Nanobody substitutions against the PH domain of phospholipase C gamma-1

A proline at the end of a strand marks the site considered here, on the PH domain of human 1-phosphatidylinositol 4,5-bisphosphate phosphodiesterase gamma-1. Nothing is measured: all structures and effects on binding are computed predictions.

The target sequence: RSLEVGTVMTLFYSKKSQRPERKTFQVKLETRQITWSRGADKIEGAIDIREIKEIRPGKTSRDFDRYQEDPAFRPDQSHCFVILYGMEFRLKTLSLQATSEDEVNMWIKGLTWLME

The starting nanobody: QVQLVESGGGLVQAGGSLRLSCAASGFGFNLFVYGWYRQAPGKQRELVAAITLDGRTKYGDSVKGRFTISRGNAKNTVYLQMNSLSVEDTAVYYCARNRSVYLRGLFDGEAFYWGQGTQVTVSS

A model of the two together, with the target as the first chain:
Amino acid sequence: RSLEVGTVMTLFYSKKSQRPERKTFQVKLETRQITWSRGADKIEGAIDIREIKEIRPGKTSRDFDRYQEDPAFRPDQSHCFVILYGMEFRLKTLSLQATSEDEVNMWIKGLTWLME
Amino acid sequence: QVQLVESGGGLVQAGGSLRLSCAASGFGFNLFVYGWYRQAPGKQRELVAAITLDGRTKYGDSVKGRFTISRGNAKNTVYLQMNSLSVEDTAVYYCARNRSVYLRGLFDGEAFYWGQGTQVTVSS
């Protein structure tokens, strides 16, 4: 529903050389994916919701830890969450900063519903 | 970090009632599944009740109809109302939470964070 419209969130990358960037995150119900893009144009990435293993509220990932001393990238714990997805031997993280605690709650509740 | 603090235990006569409270610290209270577990002397810890983020509940067979789990999201507190208590309800009661918000298997039995427990003693 509201997740399909799109939410602008800051992506904290797993790769050390990539600084955090704002992306538009959407749920695609027809494919059961989370997709993200710069603006409304080309999709830059996707994960299958069925591959999600864990969702953690807060800044609980190495992606976030990398910036804990950087005053430019010090988001509030309540505005952040981490999605762990993929295969158990290649588990990956999607580390996200929303603009409010309400947006975090909306995403976590919505994803939890879709994963049931 | 996450802290779960139980209160409300004590001594009560059979047939009586008690209400347990579990104060949860940390952000994201509204997102987690919480449970109450109990352990009587010489017995294994068992699930008493669980409540989801959207208010769905599940109860152990021995307490169904007598106990009610609820949550006060504004106060970050989980409650267990225990009615019609019997000596078989005597146990240490623990508040518990899973480590993540993923809800597959509501009663999967794998709590990760535990409170220190509160003693409930029912006298005949």
């Amino acid at each position: 529903r509201s997740l399909e419209v799109g939410t602008v969130m800051t992506l904290f990358y797993s790769k050390k050389s990539q600084r955090p960037e704002r992306k538009t995150f959407q749920v695609k119900l027809e494919t059961r994916q989370i997709t993200w893009s710069r603006g409304a144009d080309k999709i830059e990435g996707a994960i299958d919701i069925r591959e999600i293993k864990e969702i953690r509220p807060g800044k609980t990932s190495r992606d976030f830890d990398r910036y804990q001393e950087d005053p430019a990238f010090r988001p509030d714990q309540s505005h952040c969450f981490v999605i762990l997805y993929g295969m158990e031997f290649r588990l990956k993280t999607l580390s996200l900063q929303a603009t409010s605690e309400d947006e975090v709650n909306m995403w976590i509740k919505g994803l939890t519903w879709l994963m049931e | 970090q996450v802290q779960l603090v139980e209160s409300g235990g004590g001594l009560v006569q059979a047939g009586g009632s008690l209400r347990l409270s579990c104060a949860a610290s940390g952000f994201g209270f509204n997102l987690f599944v919480y449970g109450w577990y109990r352990q009587a002397p010489g017995k294994q810890r068992e699930l008493v009740a669980a409540i989801t983020l959207d208010g769905r509940t599940k109860y152990g067979d021995s307490v169904k109809g007598r106990f009610t789990i609820s949550r006060g999201n504004a106060k970050n507190t989980v409650y267990l109302q225990m009615n019609s208590l019997s000596v078989e309800d005597t146990a240490v009661y623990y508040c518990a939470r899973n480590r993540s918000v993923y809800l597959r298997g509501l009663f999967d039995g794998e709590a990760f964070y535990w409170g220190q427990g509160t003693q409930v003693t029912v006298s005949s």

Numbering is sequential along each chain and follows no antibody scheme. Each variant makes one substitution in the template, the best binder so far.

Q: Does predicted binding get worse or better with V101L, in CDR3?

A: Worse, so valine stays. Neither this variant nor the starting design has a reliable modelled pose, so no contacts explain the cost of the larger side chain.

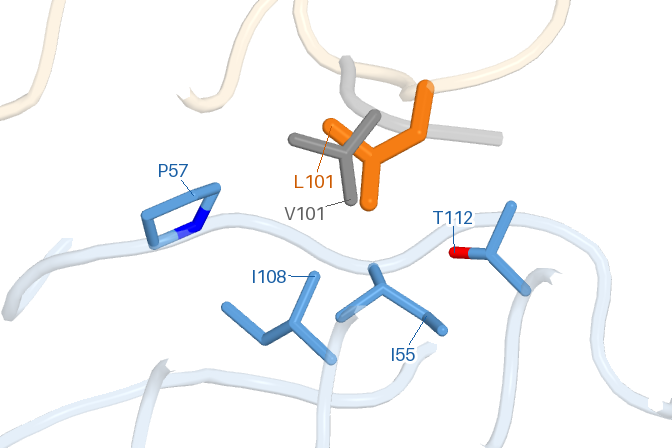
V101L near target I55, P57, I108 and T112, with the old side chain gray, the new one orange and target residues blue. Only one of the repeated predictions is pictured each time, with dashes for its possible hydrogen bonds; the text goes by what most predictions agree on, which may be fewer bonds.

Q: Is V101S expected to bind more tightly or more loosely than the template?

A: More tightly, and it becomes the template. A credible pose appears, with binder S101 forming a backbone-to-backbone hydrogen bond to target I55 and resting against target P57. A small side chain probably lets the two backbones approach.

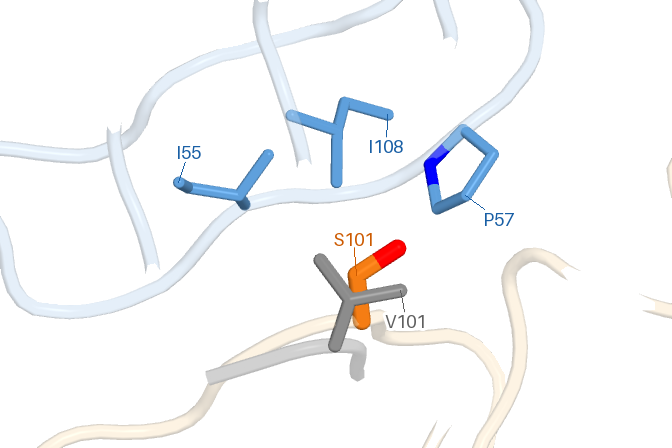
V101S with target I55, P57 and I108.

Q: Only variants that improve predicted binding are kept. Does F32Y, in CDR1, qualify?

A: It doesn't; predicted binding probably goes down. Either ring lies against target P57. Elsewhere, binder S100 and R104 lose hydrogen bonds to target E54 and I52 respectively, which may outweigh some new packing along the strand.

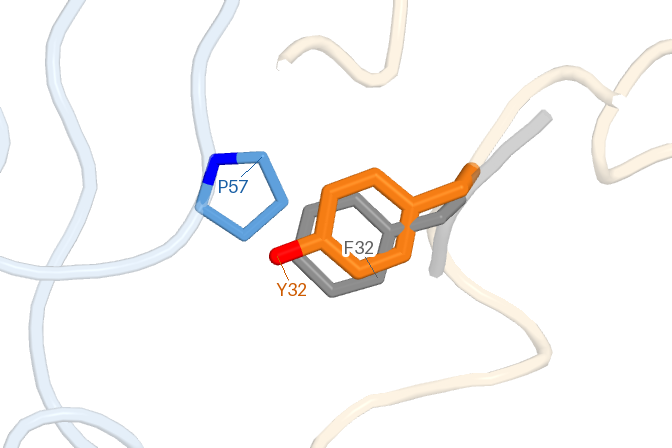
F32Y beside target P57.

Q: Is modelled binding worse or better with L31H, in CDR1?

A: Far worse, so leucine stays. Binder L31 nestles among target P57, N105 and I108, between strand and helix, whereas the variant cannot be placed reliably. This partly hydrophobic patch seems to suit an aliphatic side chain better than a polar ring.

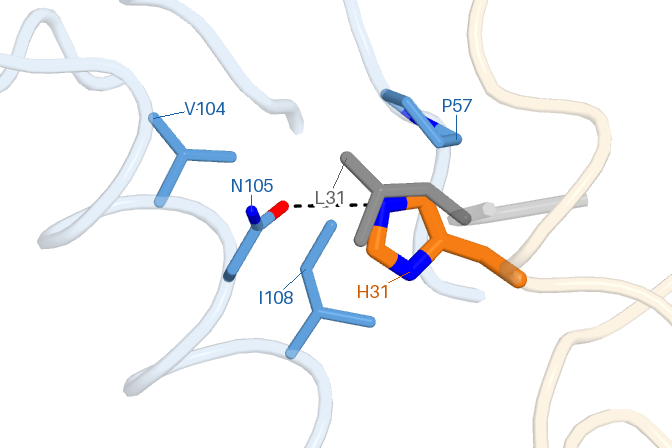
L31H with target P57, V104, N105 and I108.

Q: Does F27H, also in CDR1, give a tighter or looser predicted complex?

A: Much looser, and the template stands. Binder F27 covers target P57, G58, Q77 and S78, and with histidine the pose becomes uncertain. The larger, nonpolar phenyl ring probably fits this surface better.

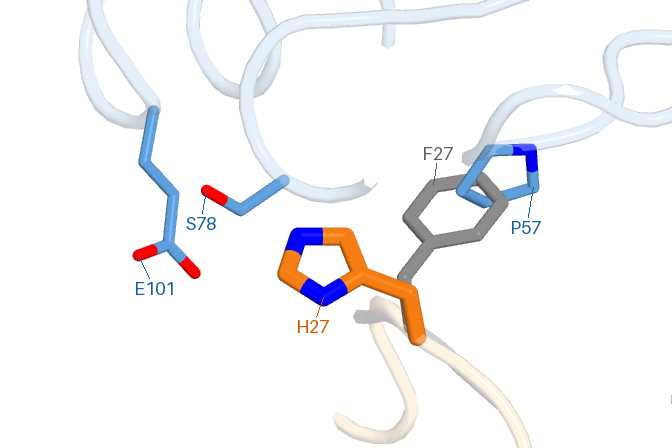
F27H with target P57, S78 and E101, the old binder laid onto the new pose.

Q: Does S100A, in CDR3, qualify as an improvement?

A: It doesn't; predicted binding falls. Alanine still touches target E54 but lacks the hydroxyl, and the hydrogen bond to that glutamate disappears. Neighboring contacts also rearrange, with binder Y102 losing its backbone bond to target I55, so the hydroxyl may be only part of the explanation.

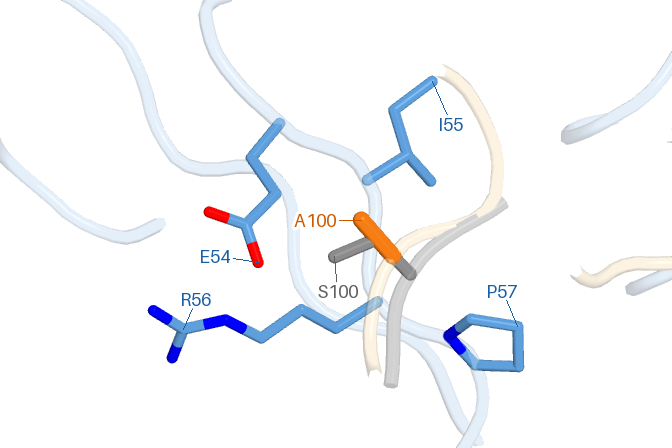
S100A with target E54, I55, R56 and P57.

Q: Does Y102L, in CDR3, make computed binding worse or better?

A: Better, and it joins V101S in the template. Tyrosine contacts target K53, I55 and M115 and pairs with the I55 backbone. Leucine instead meets target E54, T112 and M115, while binder S100 trades its hydrogen bond to target E54 for one to the I55 backbone. Leucine may fit more neatly between strand and helix.

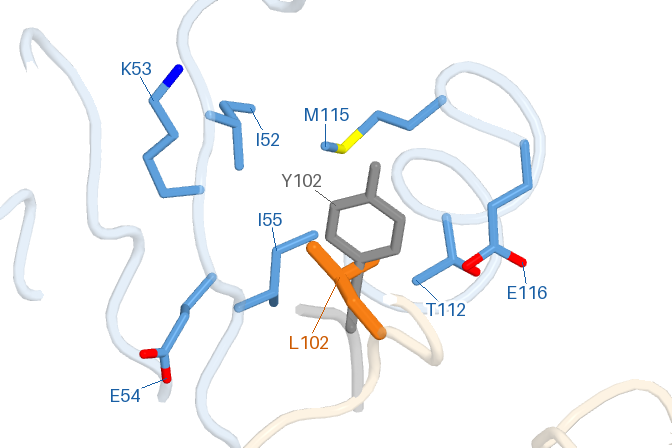
Y102L with target I52, K53, E54, I55, T112, M115 and E116.

Q: Is R99S, in CDR3, predicted to hold the target more tightly or more loosely?

A: More loosely, so it is dropped. Binder R99 lies against target R56 despite their shared positive charge, while serine hardly reaches the strand. The binder's own R56 also loses its salt bridge to target E116. These losses apparently outweigh any relief from repulsion.

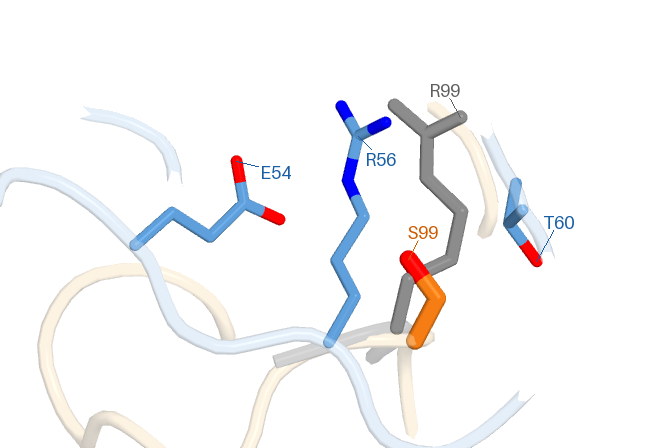
R99S with target E54, R56 and T60.

Q: Does L102K earn a place in the template?

A: No; predicted binding drops sharply. Lysine keeps contact with target E54 and hydrogen-bonds to the target K53 backbone, but gives up T112 and M115 on the helix. A charged side chain seems a poor replacement for that nonpolar packing, even though binder S101 and L103 gain helix contacts.

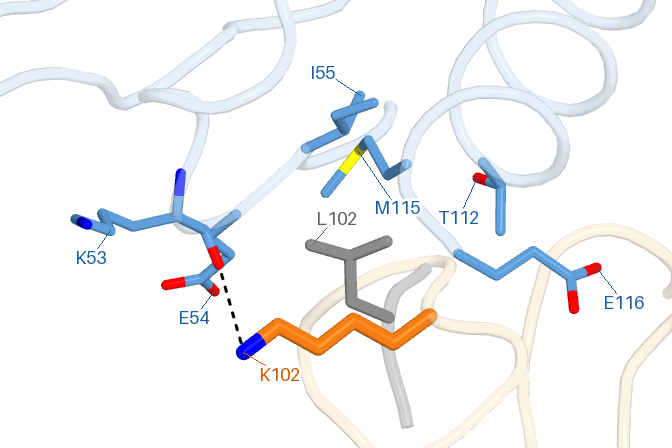
L102K with target K53, E54, I55, T112, M115 and E116.

Q: Is binding expected to get worse or better with R104T, in CDR3?

A: Worse, so arginine stays. Binder R104 hydrogen-bonds to the target I52 backbone, whereas threonine makes no lasting contact and is probably too short. Binder L102 also loses touch with target T112 and M115.

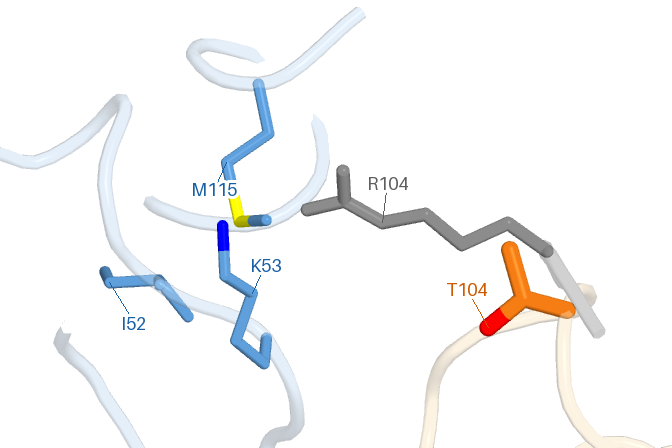
R104T with target I52, K53 and M115.

Q: Now that the template carries L102, does F32Y tighten or loosen predicted binding?

A: Neither; it is expected to bind about as well, and phenylalanine stays. Both rings again contact target P57, and the added hydroxyl finds no target partner. New contacts elsewhere, including binder L53 against target T112, bring no clear benefit.

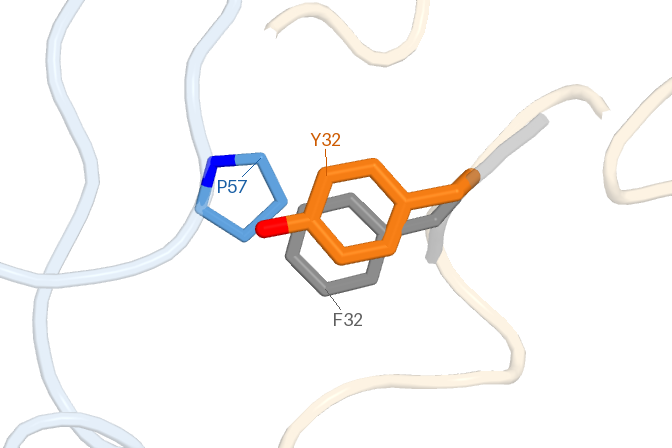
F32Y next to target P57.

Q: Does R104D qualify for keeping?

A: It doesn't; modelled binding goes down. The hydrogen bond to the target I52 backbone is lost, and aspartate finds no stable partner. Binder D108 also ends up near the like-charged target E54. Since neutral threonine loses ground too, the likelier shared cause is the absence of arginine's long hydrogen-bond donor.

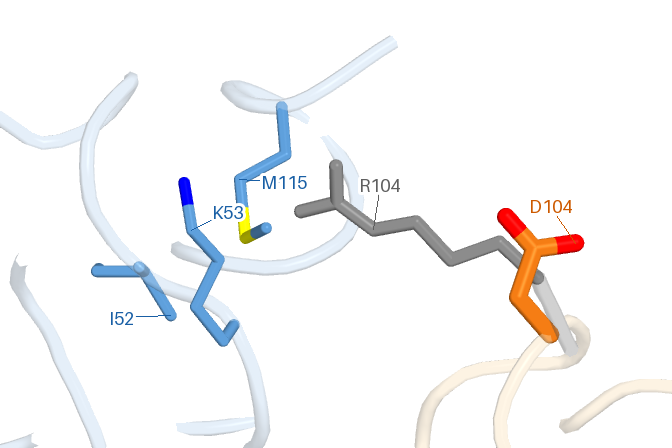
R104D with target I52, K53 and M115.

Q: Does predicted binding get worse or better with R99Q?

A: Slightly better, and the substitution enters the template. Glutamine preserves the packing against target R56 without placing a positive charge beside it. Compared with serine, it suggests that removing the charge helps only if the side chain still reaches. Nearby, binder S101 gains packing on target I55 as binder S100 loses its hydrogen bond there.

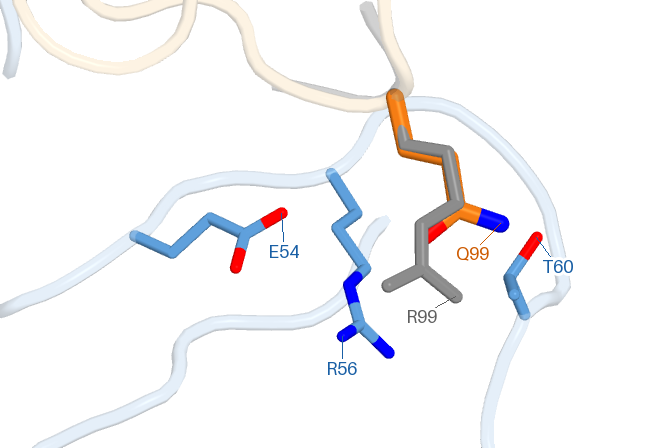
R99Q with target E54, R56 and T60.

Q: Is T52N, in CDR2, modelled as a tighter or looser binder than the template?

A: Looser, so threonine stays. Binder T52 only grazes target E116, and asparagine forms a hydrogen bond to it. However, binder R56 loses its salt bridge to the same glutamate, and binder L102 leaves target T112. The new bond may displace more valuable interactions.

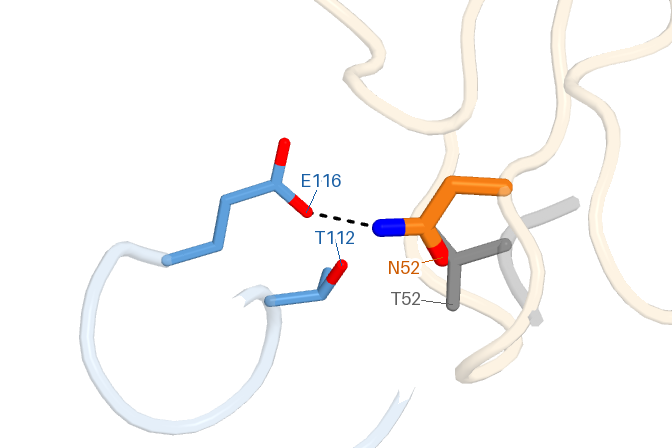
T52N with target T112 and E116.

Q: Does S101M count as an improvement?

A: No; predicted binding falls steeply. Serine sits against target I55, backbone bonded to backbone, while methionine leaves no trustworthy pose. Valine and leucine also lack one, which suggests that this position has little room for a larger, hydrophobic side chain.

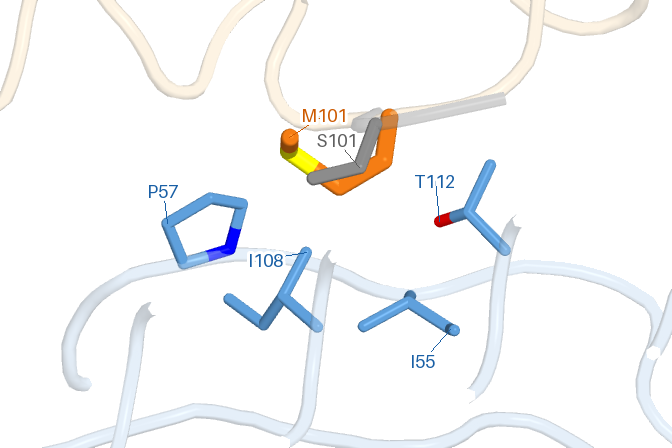
S101M with target I55, P57, I108 and T112.

Q: Is computed binding worse or better with L102V?

A: Far worse, so leucine stays. Leucine spans target E54, T112 and M115, but valine reaches only M115, and binder S101 loses its packing on target I55. Hydrophobicity alone seems insufficient without the length to bridge strand and helix.

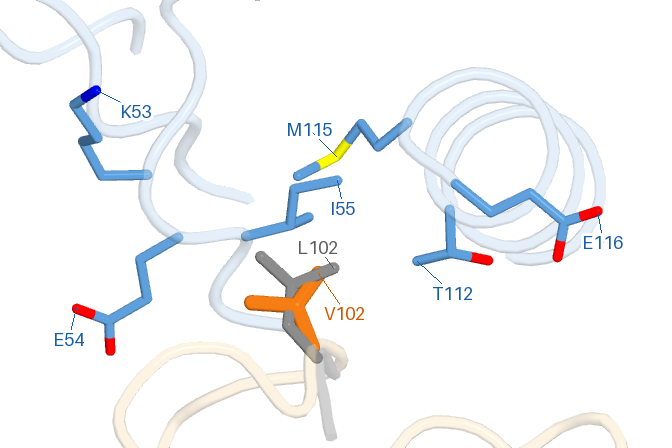
L102V with target K53, E54, I55, T112, M115 and E116.

The best design overall carries V101S, Y102L and R99Q. It is predicted to bind far better than the start, with moderate confidence in its interface.

Its sequence: QVQLVESGGGLVQAGGSLRLSCAASGFGFNLFVYGWYRQAPGKQRELVAAITLDGRTKYGDSVKGRFTISRGNAKNTVYLQMNSLSVEDTAVYYCARNQSSLLRGLFDGEAFYWGQGTQVTVSS

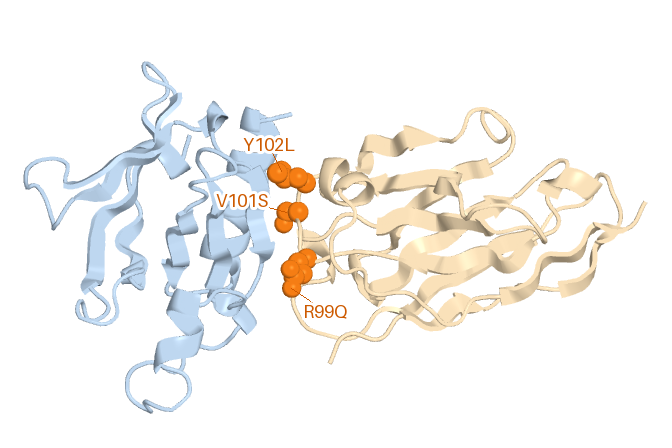
The final complex, with the target pale blue, the binder pale orange and side chains that differ from the start as orange spheres.

The predictions favor a binder that surrounds target P57 with nonpolar CDR1 side chains, F27, L31 and F32, and lays CDR3 along the target strand. In CDR3, they favor a long, neutral Q99 against target R56, S100 beside target E54, and a small S101 whose backbone pairs with target I55. Binder L102 supplies the aliphatic reach to target T112 and M115, and binder R104 the long donor to the target I52 backbone. Target E116 takes a salt bridge from binder R56 and a backbone hydrogen bond from binder L103.

In the binder, the predictions argue against histidine at 27 or 31, serine at 99, alanine at 100, bulk at 101, a charged, shorter or aromatic replacement for L102, and short side chains at 104. Tyrosine at 32 offers no gain, and asparagine at 52 shows that an added hydrogen bond has to be weighed against the contacts lost with it.